Client: The target is large ribosomal subunit protein uL24 from Methylorubrum extorquens: MAAKIKKGDTVVVLTGRDAGRSGEVIQVMPKEDKAFVRGVNLVKKHQRQTQNQEGGIISKEAAIQLSNIAVADANGKPTRVGFRILDDGRKVRFAKTTGDQIDG

The starting minibinder is: SEEARAMINMAIMVLEDVAEEVKDEEKREKIRKIVEELKRATPSDYERLAEELEELYKLLPMPDLKMVLYLLRSLAQ

In silico complex, binder last:
Amino acid sequence: MAAKIKKGDTVVVLTGRDAGRSGEVIQVMPKEDKAFVRGVNLVKKHQRQTQNQEGGIISKEAAIQLSNIAVADANGKPTRVGFRILDDGRKVRFAKTTGDQIDG
Amino acid sequence: SEEARAMINMAIMVLEDVAEEVKDEEKREKIRKIVEELKRATPSDYERLAEELEELYKLLPMPDLKMVLYLLRSLAQ
Repeated sequence: MAAKIKKGDTVVVLTGRDAGRSGEVIQVMPKEDKAFVRGVNLVKKHQRQTQNQEGGIISKEAAIQLSNIAVADANGKPTRVGFRILDDGRKVRFAKTTGDQIDG
Repeated sequence: SEEARAMINMAIMVLEDVAEEVKDEEKREKIRKIVEELKRATPSDYERLAEELEELYKLLPMPDLKMVLYLLRSLAQ
């Protein structure tokens, strides 16, 4: 669930307007079952002018349901995430599609 | 093609995992039926199978089914 998708992961959008788009996870909100993904689910927001910045309408990422994204494997395809315990006791994620380890 | 075969195999793998997680026997059987159809599917079947899975998703909104829908719709293009 939330442990399967972490900040910094590359994910593929599965449904909706952005289906097929990939992006890096900026932030995960596990209690809300949502995340922010760079370049995905962009909405227009009115930004008030600041001392060094002109105000106006900007695009900013809105939260997207975790169920609508999947971790991308090495080929850029969506994959399920499995867990494997290494010989030194560390628990790491791997892509079930390719068998490749996701965690370094 | 080799790419299409890989996508079908991934879809089957995910659905089999989902079937093991589902407790409702009627819904589990529907998943297994789709798996058997995928094993025998030709390109003309993928849109129909996606529609069947979409209907199942309404009853069983599991995230993994969205992944399979993505794969089937990609194959149907």

Where do they meet?

Consultant: Binder helix 4 lies across target Leu14, Pro78 and Ser67, and helices 1 and 4 both reach target Arg80. A structure prediction model supplies every structure and outcome here, with no laboratory measurement. Residues are the binder's unless marked as the target's.

Client: What about a first trial of valine 14 to glutamate and lysine 66 to histidine?

Consultant: Val14 touches target Arg80; Lys66 meets target Thr15 and hydrogen-bonds to target Ser67 and Asn68. Predicted affinity falls. No reliable placement emerges, though histidine may be too short for lysine's bonds.

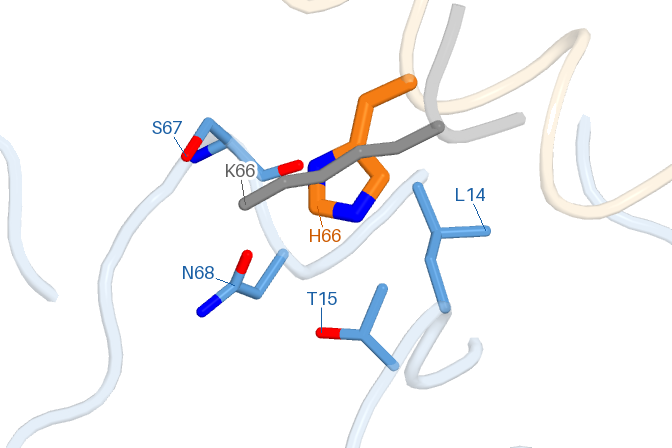
Lysine 66 to histidine near target Ser67 and Asn68, with old side chain gray, new orange and target blue. Throughout, dashed lines are the polar contacts of just the one model drawn; the description keeps to bonds found in a majority of the models.

Client: Tyrosine 70 to asparagine, with leucine 71 to proline?

Consultant: Tyr70 covers target Val12, Leu14, Gly20 and Pro78, which Leu71 grazes. Predicted affinity falls, leaving the pose uncertain. Asparagine probably covers less nonpolar surface, and proline can break helices.

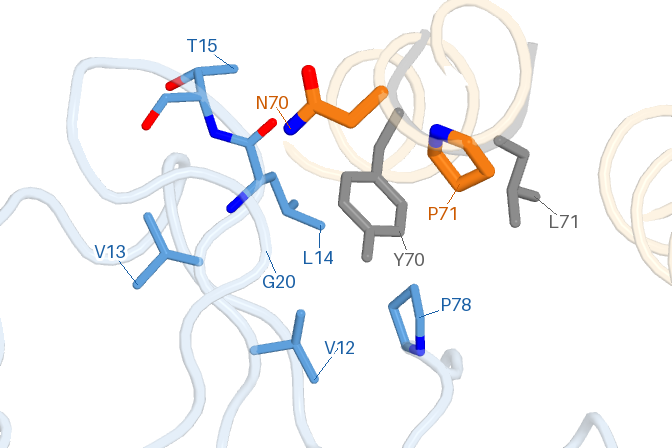
Tyrosine 70 to asparagine and leucine 71 to proline, overlaid on the earlier pose near target Leu14 and Pro78.

Client: Aspartate 64 to asparagine and lysine 66 to alanine?

Consultant: Asp64 salt-bridges target Arg80, and Lys66 bonds to target Ser67 and Asn68. The pair lowers predicted affinity. The binding arrangement is unclear, but losing either charge could matter.

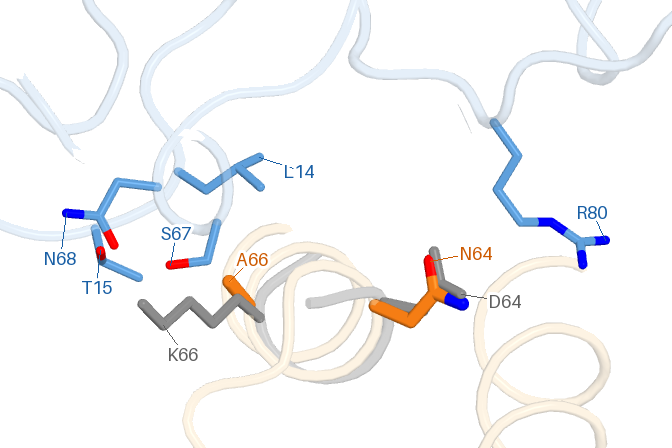
Aspartate 64 to asparagine and lysine 66 to alanine, with target Arg80 and Ser67.

Client: Methionine 67 to isoleucine alone?

Consultant: Met67 rests on target Pro78, Thr79 and Arg80. Predicted affinity rises, making this the working design. Ile67 also reaches target Leu14 and Ala70, so its branched shape probably fills this nonpolar patch better.

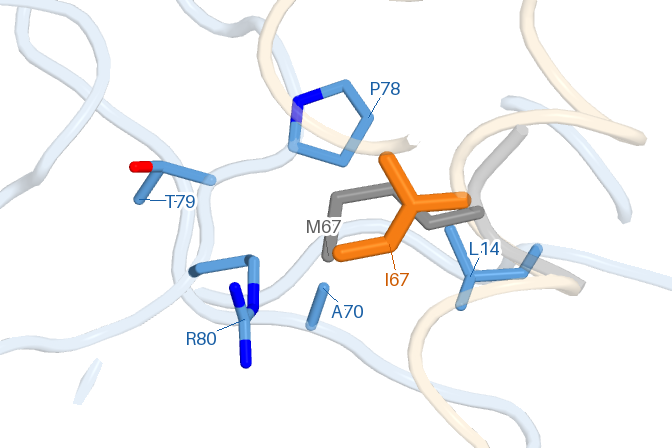
Methionine 67 to isoleucine among target Leu14, Ala70 and Pro78.

Client: Glutamate 3 to glutamine, proline 63 to valine and tyrosine 70 to tryptophan?

Consultant: Glu3 pairs with target Lys77, Pro63 touches target Ser67, and Tyr70 covers target Leu14 and Pro78. Predicted affinity falls sharply, without a dependable pose. Tryptophan might crowd the site, but its effect isn't isolated.

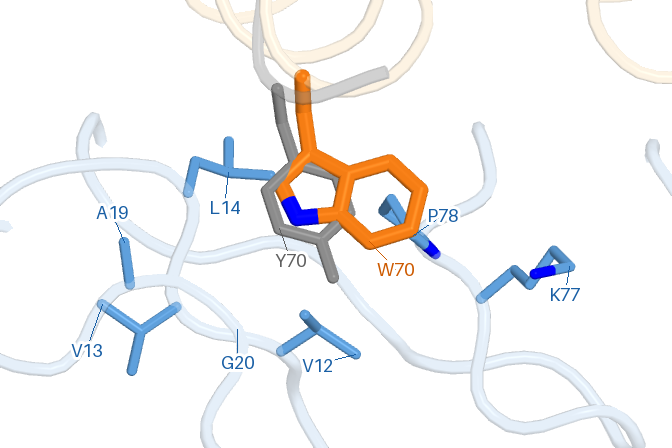
Tyrosine 70 to tryptophan near target Leu14 and Pro78.

Client: Valine 14 to alanine and lysine 66 to arginine?

Consultant: Val14 contacts target Arg80, while Lys66 bonds to target Ser67 and Asn68. Here predicted affinity falls. Ala14 keeps its contact, but Arg66 trades those bonds for packing against target Leu14 and Thr15, and Ile67 loses target Pro78. Positive charge alone seems insufficient.

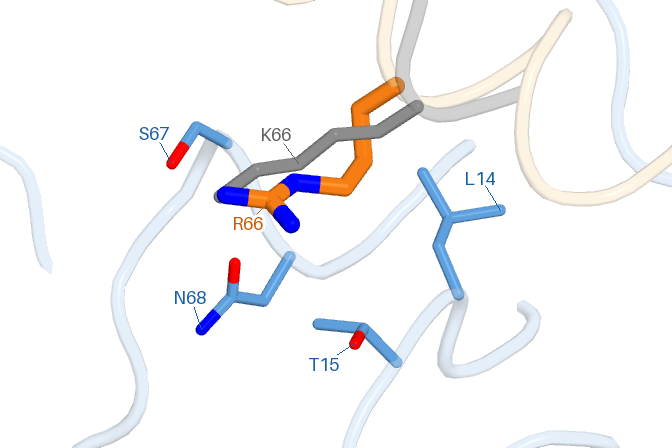
Lysine 66 to arginine near target Leu14 and Thr15.

Client: Methionine 10 to threonine, proline 63 to histidine and tyrosine 70 to tryptophan?

Consultant: Met10 touches target Lys77 and Thr97, Pro63 target Ser67, and Tyr70 the patch around target Leu14. Predicted affinity falls steeply, with no trustworthy pose. Both steep falls involve replacing Pro63 and Tyr70, so either could be responsible.

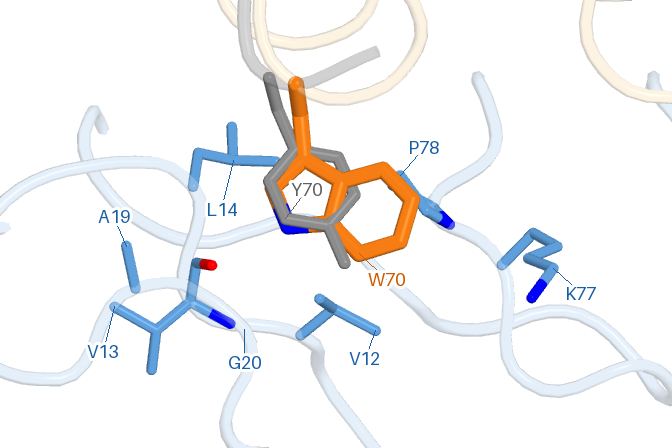
Tyrosine 70 to tryptophan beside target Val12, Leu14 and Gly20.

Client: Alanine 6 to serine, methionine 7 to phenylalanine and valine 18 to isoleucine?

Consultant: Only Val18 reaches the target, brushing its Arg80. Predicted affinity rises, and all three edits join the working design. Ile18 now presses against that arginine and Phe7 skims target Lys77, while Ser6 makes no lasting contact. The added packing may outweigh losing Met10's contact with target Thr97 and Tyr70's with target Val12.

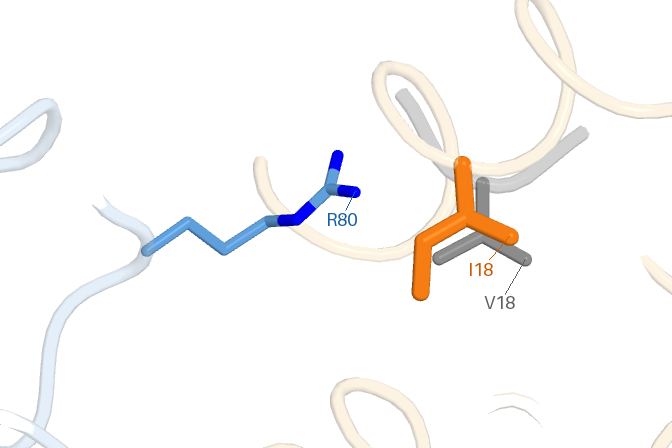
Valine 18 to isoleucine beside target Arg80.

Client: Glutamate 21 to aspartate, aspartate 64 to glutamate and lysine 66 to tyrosine?

Consultant: Both acids salt-bridge target Arg80; Lys66 bonds to target Ser67 and Asn68. There is a large fall in predicted affinity, and no firm pose. Both negative charges remain, so altered reach or tyrosine's bulk may be responsible.

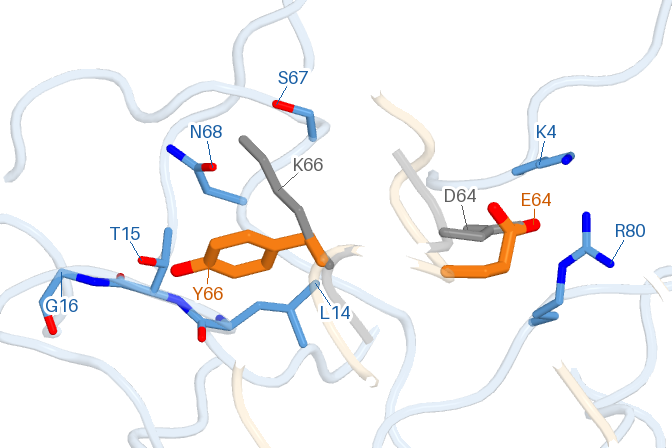
Aspartate 64 to glutamate and lysine 66 to tyrosine, overlaid on the earlier pose near target Arg80 and Ser67.

Client: Valine 14 to threonine and lysine 66 to asparagine?

Consultant: Val14 lies against target Arg80, and Lys66 still bonds to target Ser67 and Asn68. Predicted affinity rises, so the working design takes both. Thr14, shaped like valine, keeps its contact. Asn66 touches target Leu14 and hydrogen-bonds to the backbone of target Ser67, while Asp17 gains target Lys96. A compact amide may fit well here, though the edits aren't separated.

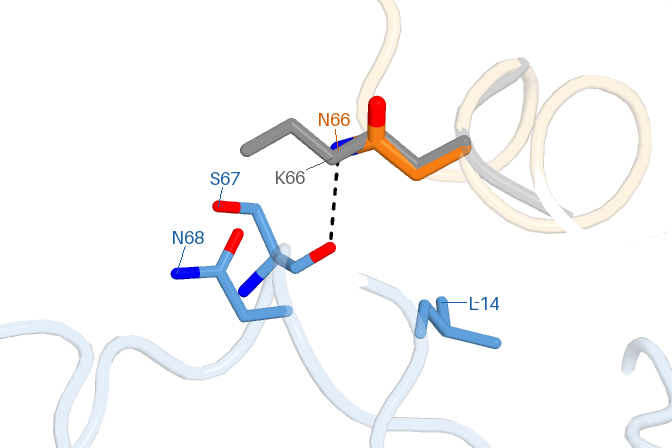
Lysine 66 to asparagine beside target Leu14 and Ser67.

Client: Valine 22 to threonine and leucine 75 to methionine?

Consultant: Neither steadily touches the target. Predicted affinity falls a long way. The replacements also stay clear, and Ile67 loses target Thr79, which hardly explains so large a change.

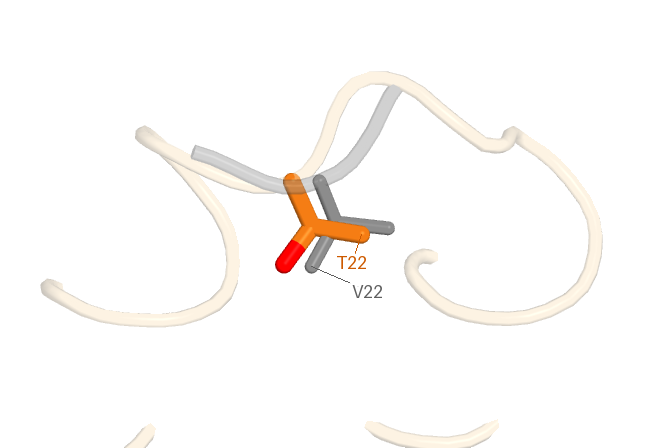
Valine 22 to threonine, with no target residue close enough to draw.

Client: Methionine 13 to isoleucine, glutamate 37 to methionine and alanine 50 to isoleucine?

Consultant: Only Met13 makes contact, with target Thr97. Predicted affinity holds about level, so the working design stands. Ile13 merely grazes target Lys96 and Thr97, perhaps offset by Tyr70 regaining target Val12 and a backbone hydrogen bond between Asp17 and target Arg80.

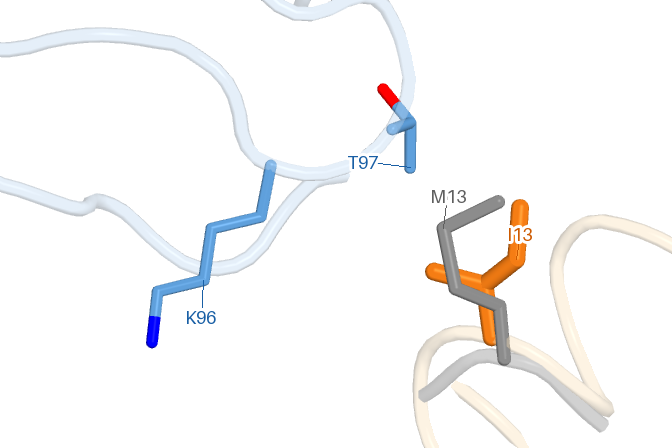
Methionine 13 to isoleucine near target Lys96 and Thr97.

Client: Glutamate 25 to proline and glutamate 51 to arginine?

Consultant: Both lie outside the interface. Predicted affinity barely moves, and neither edit is kept. The replacements gain no stable contact, which probably explains it.

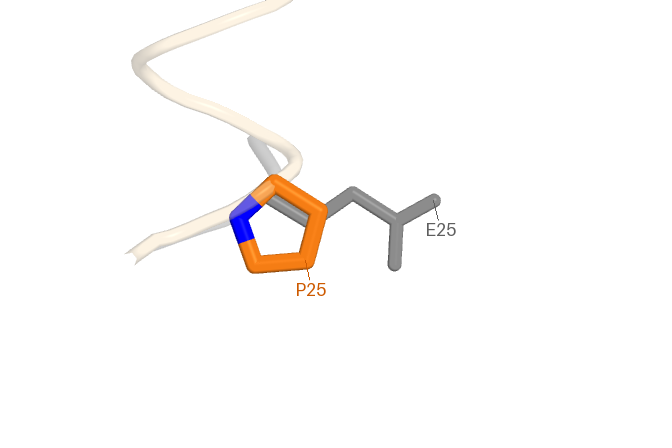
Glutamate 25 to proline, with no target residue near enough to show.

Client: Methionine 13 to asparagine and isoleucine 18 to tyrosine?

Consultant: Met13 leans on target Thr97, and Ile18 on target Arg80. Predicted affinity falls markedly. Asn13 only brushes that arginine, Tyr18 has no steady partner, and Glu21 loses its salt bridge. Contacts with target Lys77 and Lys96 also go, suggesting that helix 1 shifts.

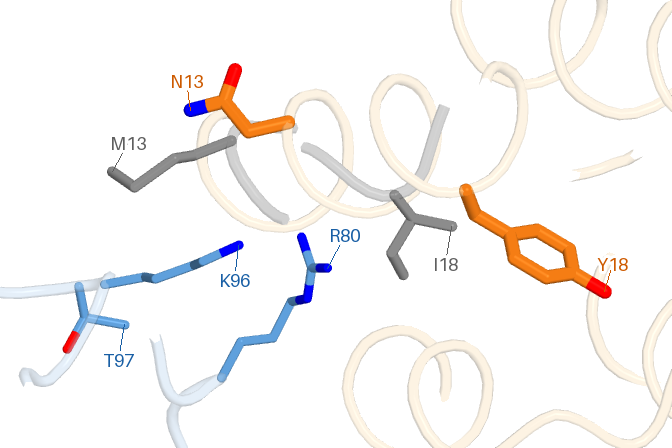
Methionine 13 to asparagine and isoleucine 18 to tyrosine, with target Arg80, Lys96 and Thr97.

Client: Glutamate 21 to aspartate by itself?

Consultant: Glu21 salt-bridges target Arg80. Predicted affinity is essentially unchanged, and glutamate stays. The shorter acid keeps the bridge, so the earlier fall involving this edit more likely comes from positions 64 or 66.

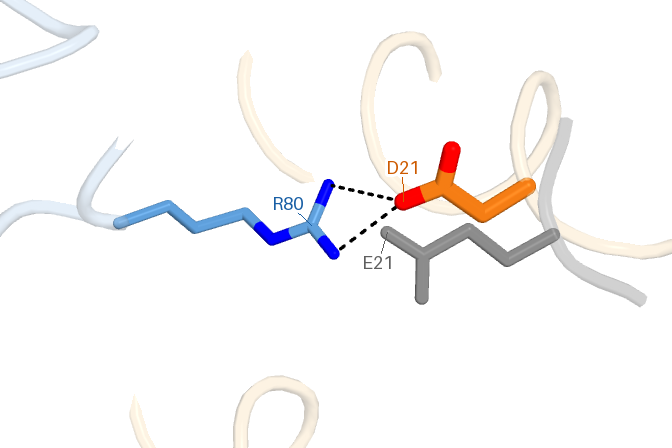
Glutamate 21 to aspartate beside target Arg80.

Client: Aspartate 64 to tyrosine, isoleucine 67 to phenylalanine and arginine 73 to lysine?

Consultant: Asp64 pairs with target Arg80, Ile67 sits between target Leu14 and Pro78, and Arg73 grazes target Thr15. Predicted affinity falls heavily, with placement unresolved. Two rings may overcrowd the interface, and tyrosine cannot supply aspartate's charge.

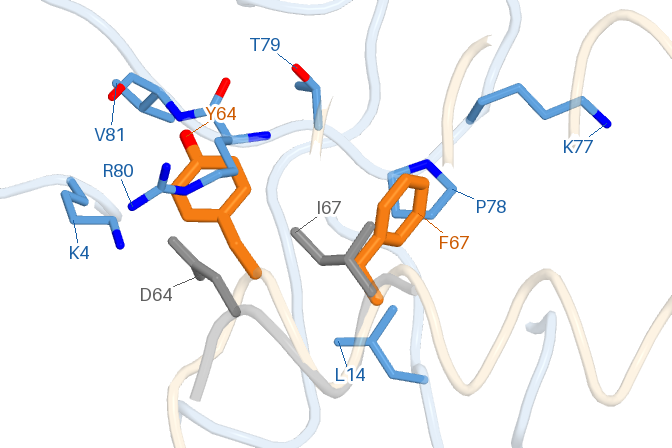
Aspartate 64 to tyrosine and isoleucine 67 to phenylalanine, overlaid on the earlier pose near target Pro78 and Arg80.

Client: Isoleucine 18 to valine, glutamate 21 to tryptophan and proline 63 to glutamate?

Consultant: Ile18 and Glu21 engage target Arg80, and Pro63 touches target Ser67. The result is a severe fall in predicted affinity, with no convincing pose. Losing the acid at 21, the packing at 18 or proline's rigidity could each contribute.

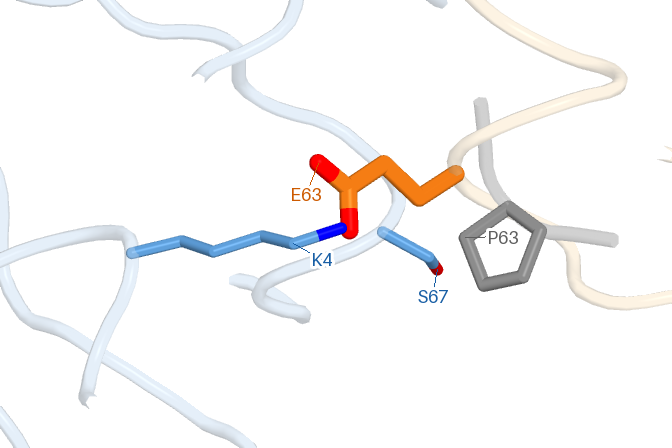
Proline 63 to glutamate near target Lys4 and Ser67.

Client: Which design is best overall?

Consultant: The working design carrying Ser6, Phe7, Thr14, Ile18, Asn66 and Ile67. Its predicted affinity is far above the start's, and its interface is confidently modelled: SEEARSFINMAIMTLEDIAEEVKDEEKREKIRKIVEELKRATPSDYERLAEELEELYKLLPMPDLNIVLYLLRSLAQ

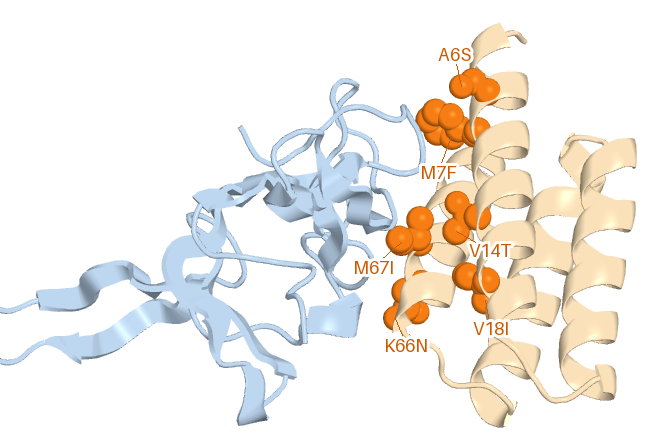
The final complex, with target pale blue, binder pale orange and changed side chains as orange spheres.

Client: What does this target want from a binder?

Consultant: The predictions favor isoleucine at 67, the only individually demonstrated gain, and Tyr70 beside it, both covering target Leu14 and Pro78. Around target Arg80 they favor acids at 17, 21 and 64, with either acid acceptable at 21, and compact packing from Thr14 and Ile18. Pro63 and Asn66 meet target Ser67, while Phe7, Met10 and Met13 cover target Lys77 and Thr97.

They disfavor new aromatic rings at 18, 21, 64, 66 or 67, and replacing Pro63 or Tyr70, although all those warnings come from combined edits. Even positions without target contacts need care, as the paired edits at 22 and 75 show.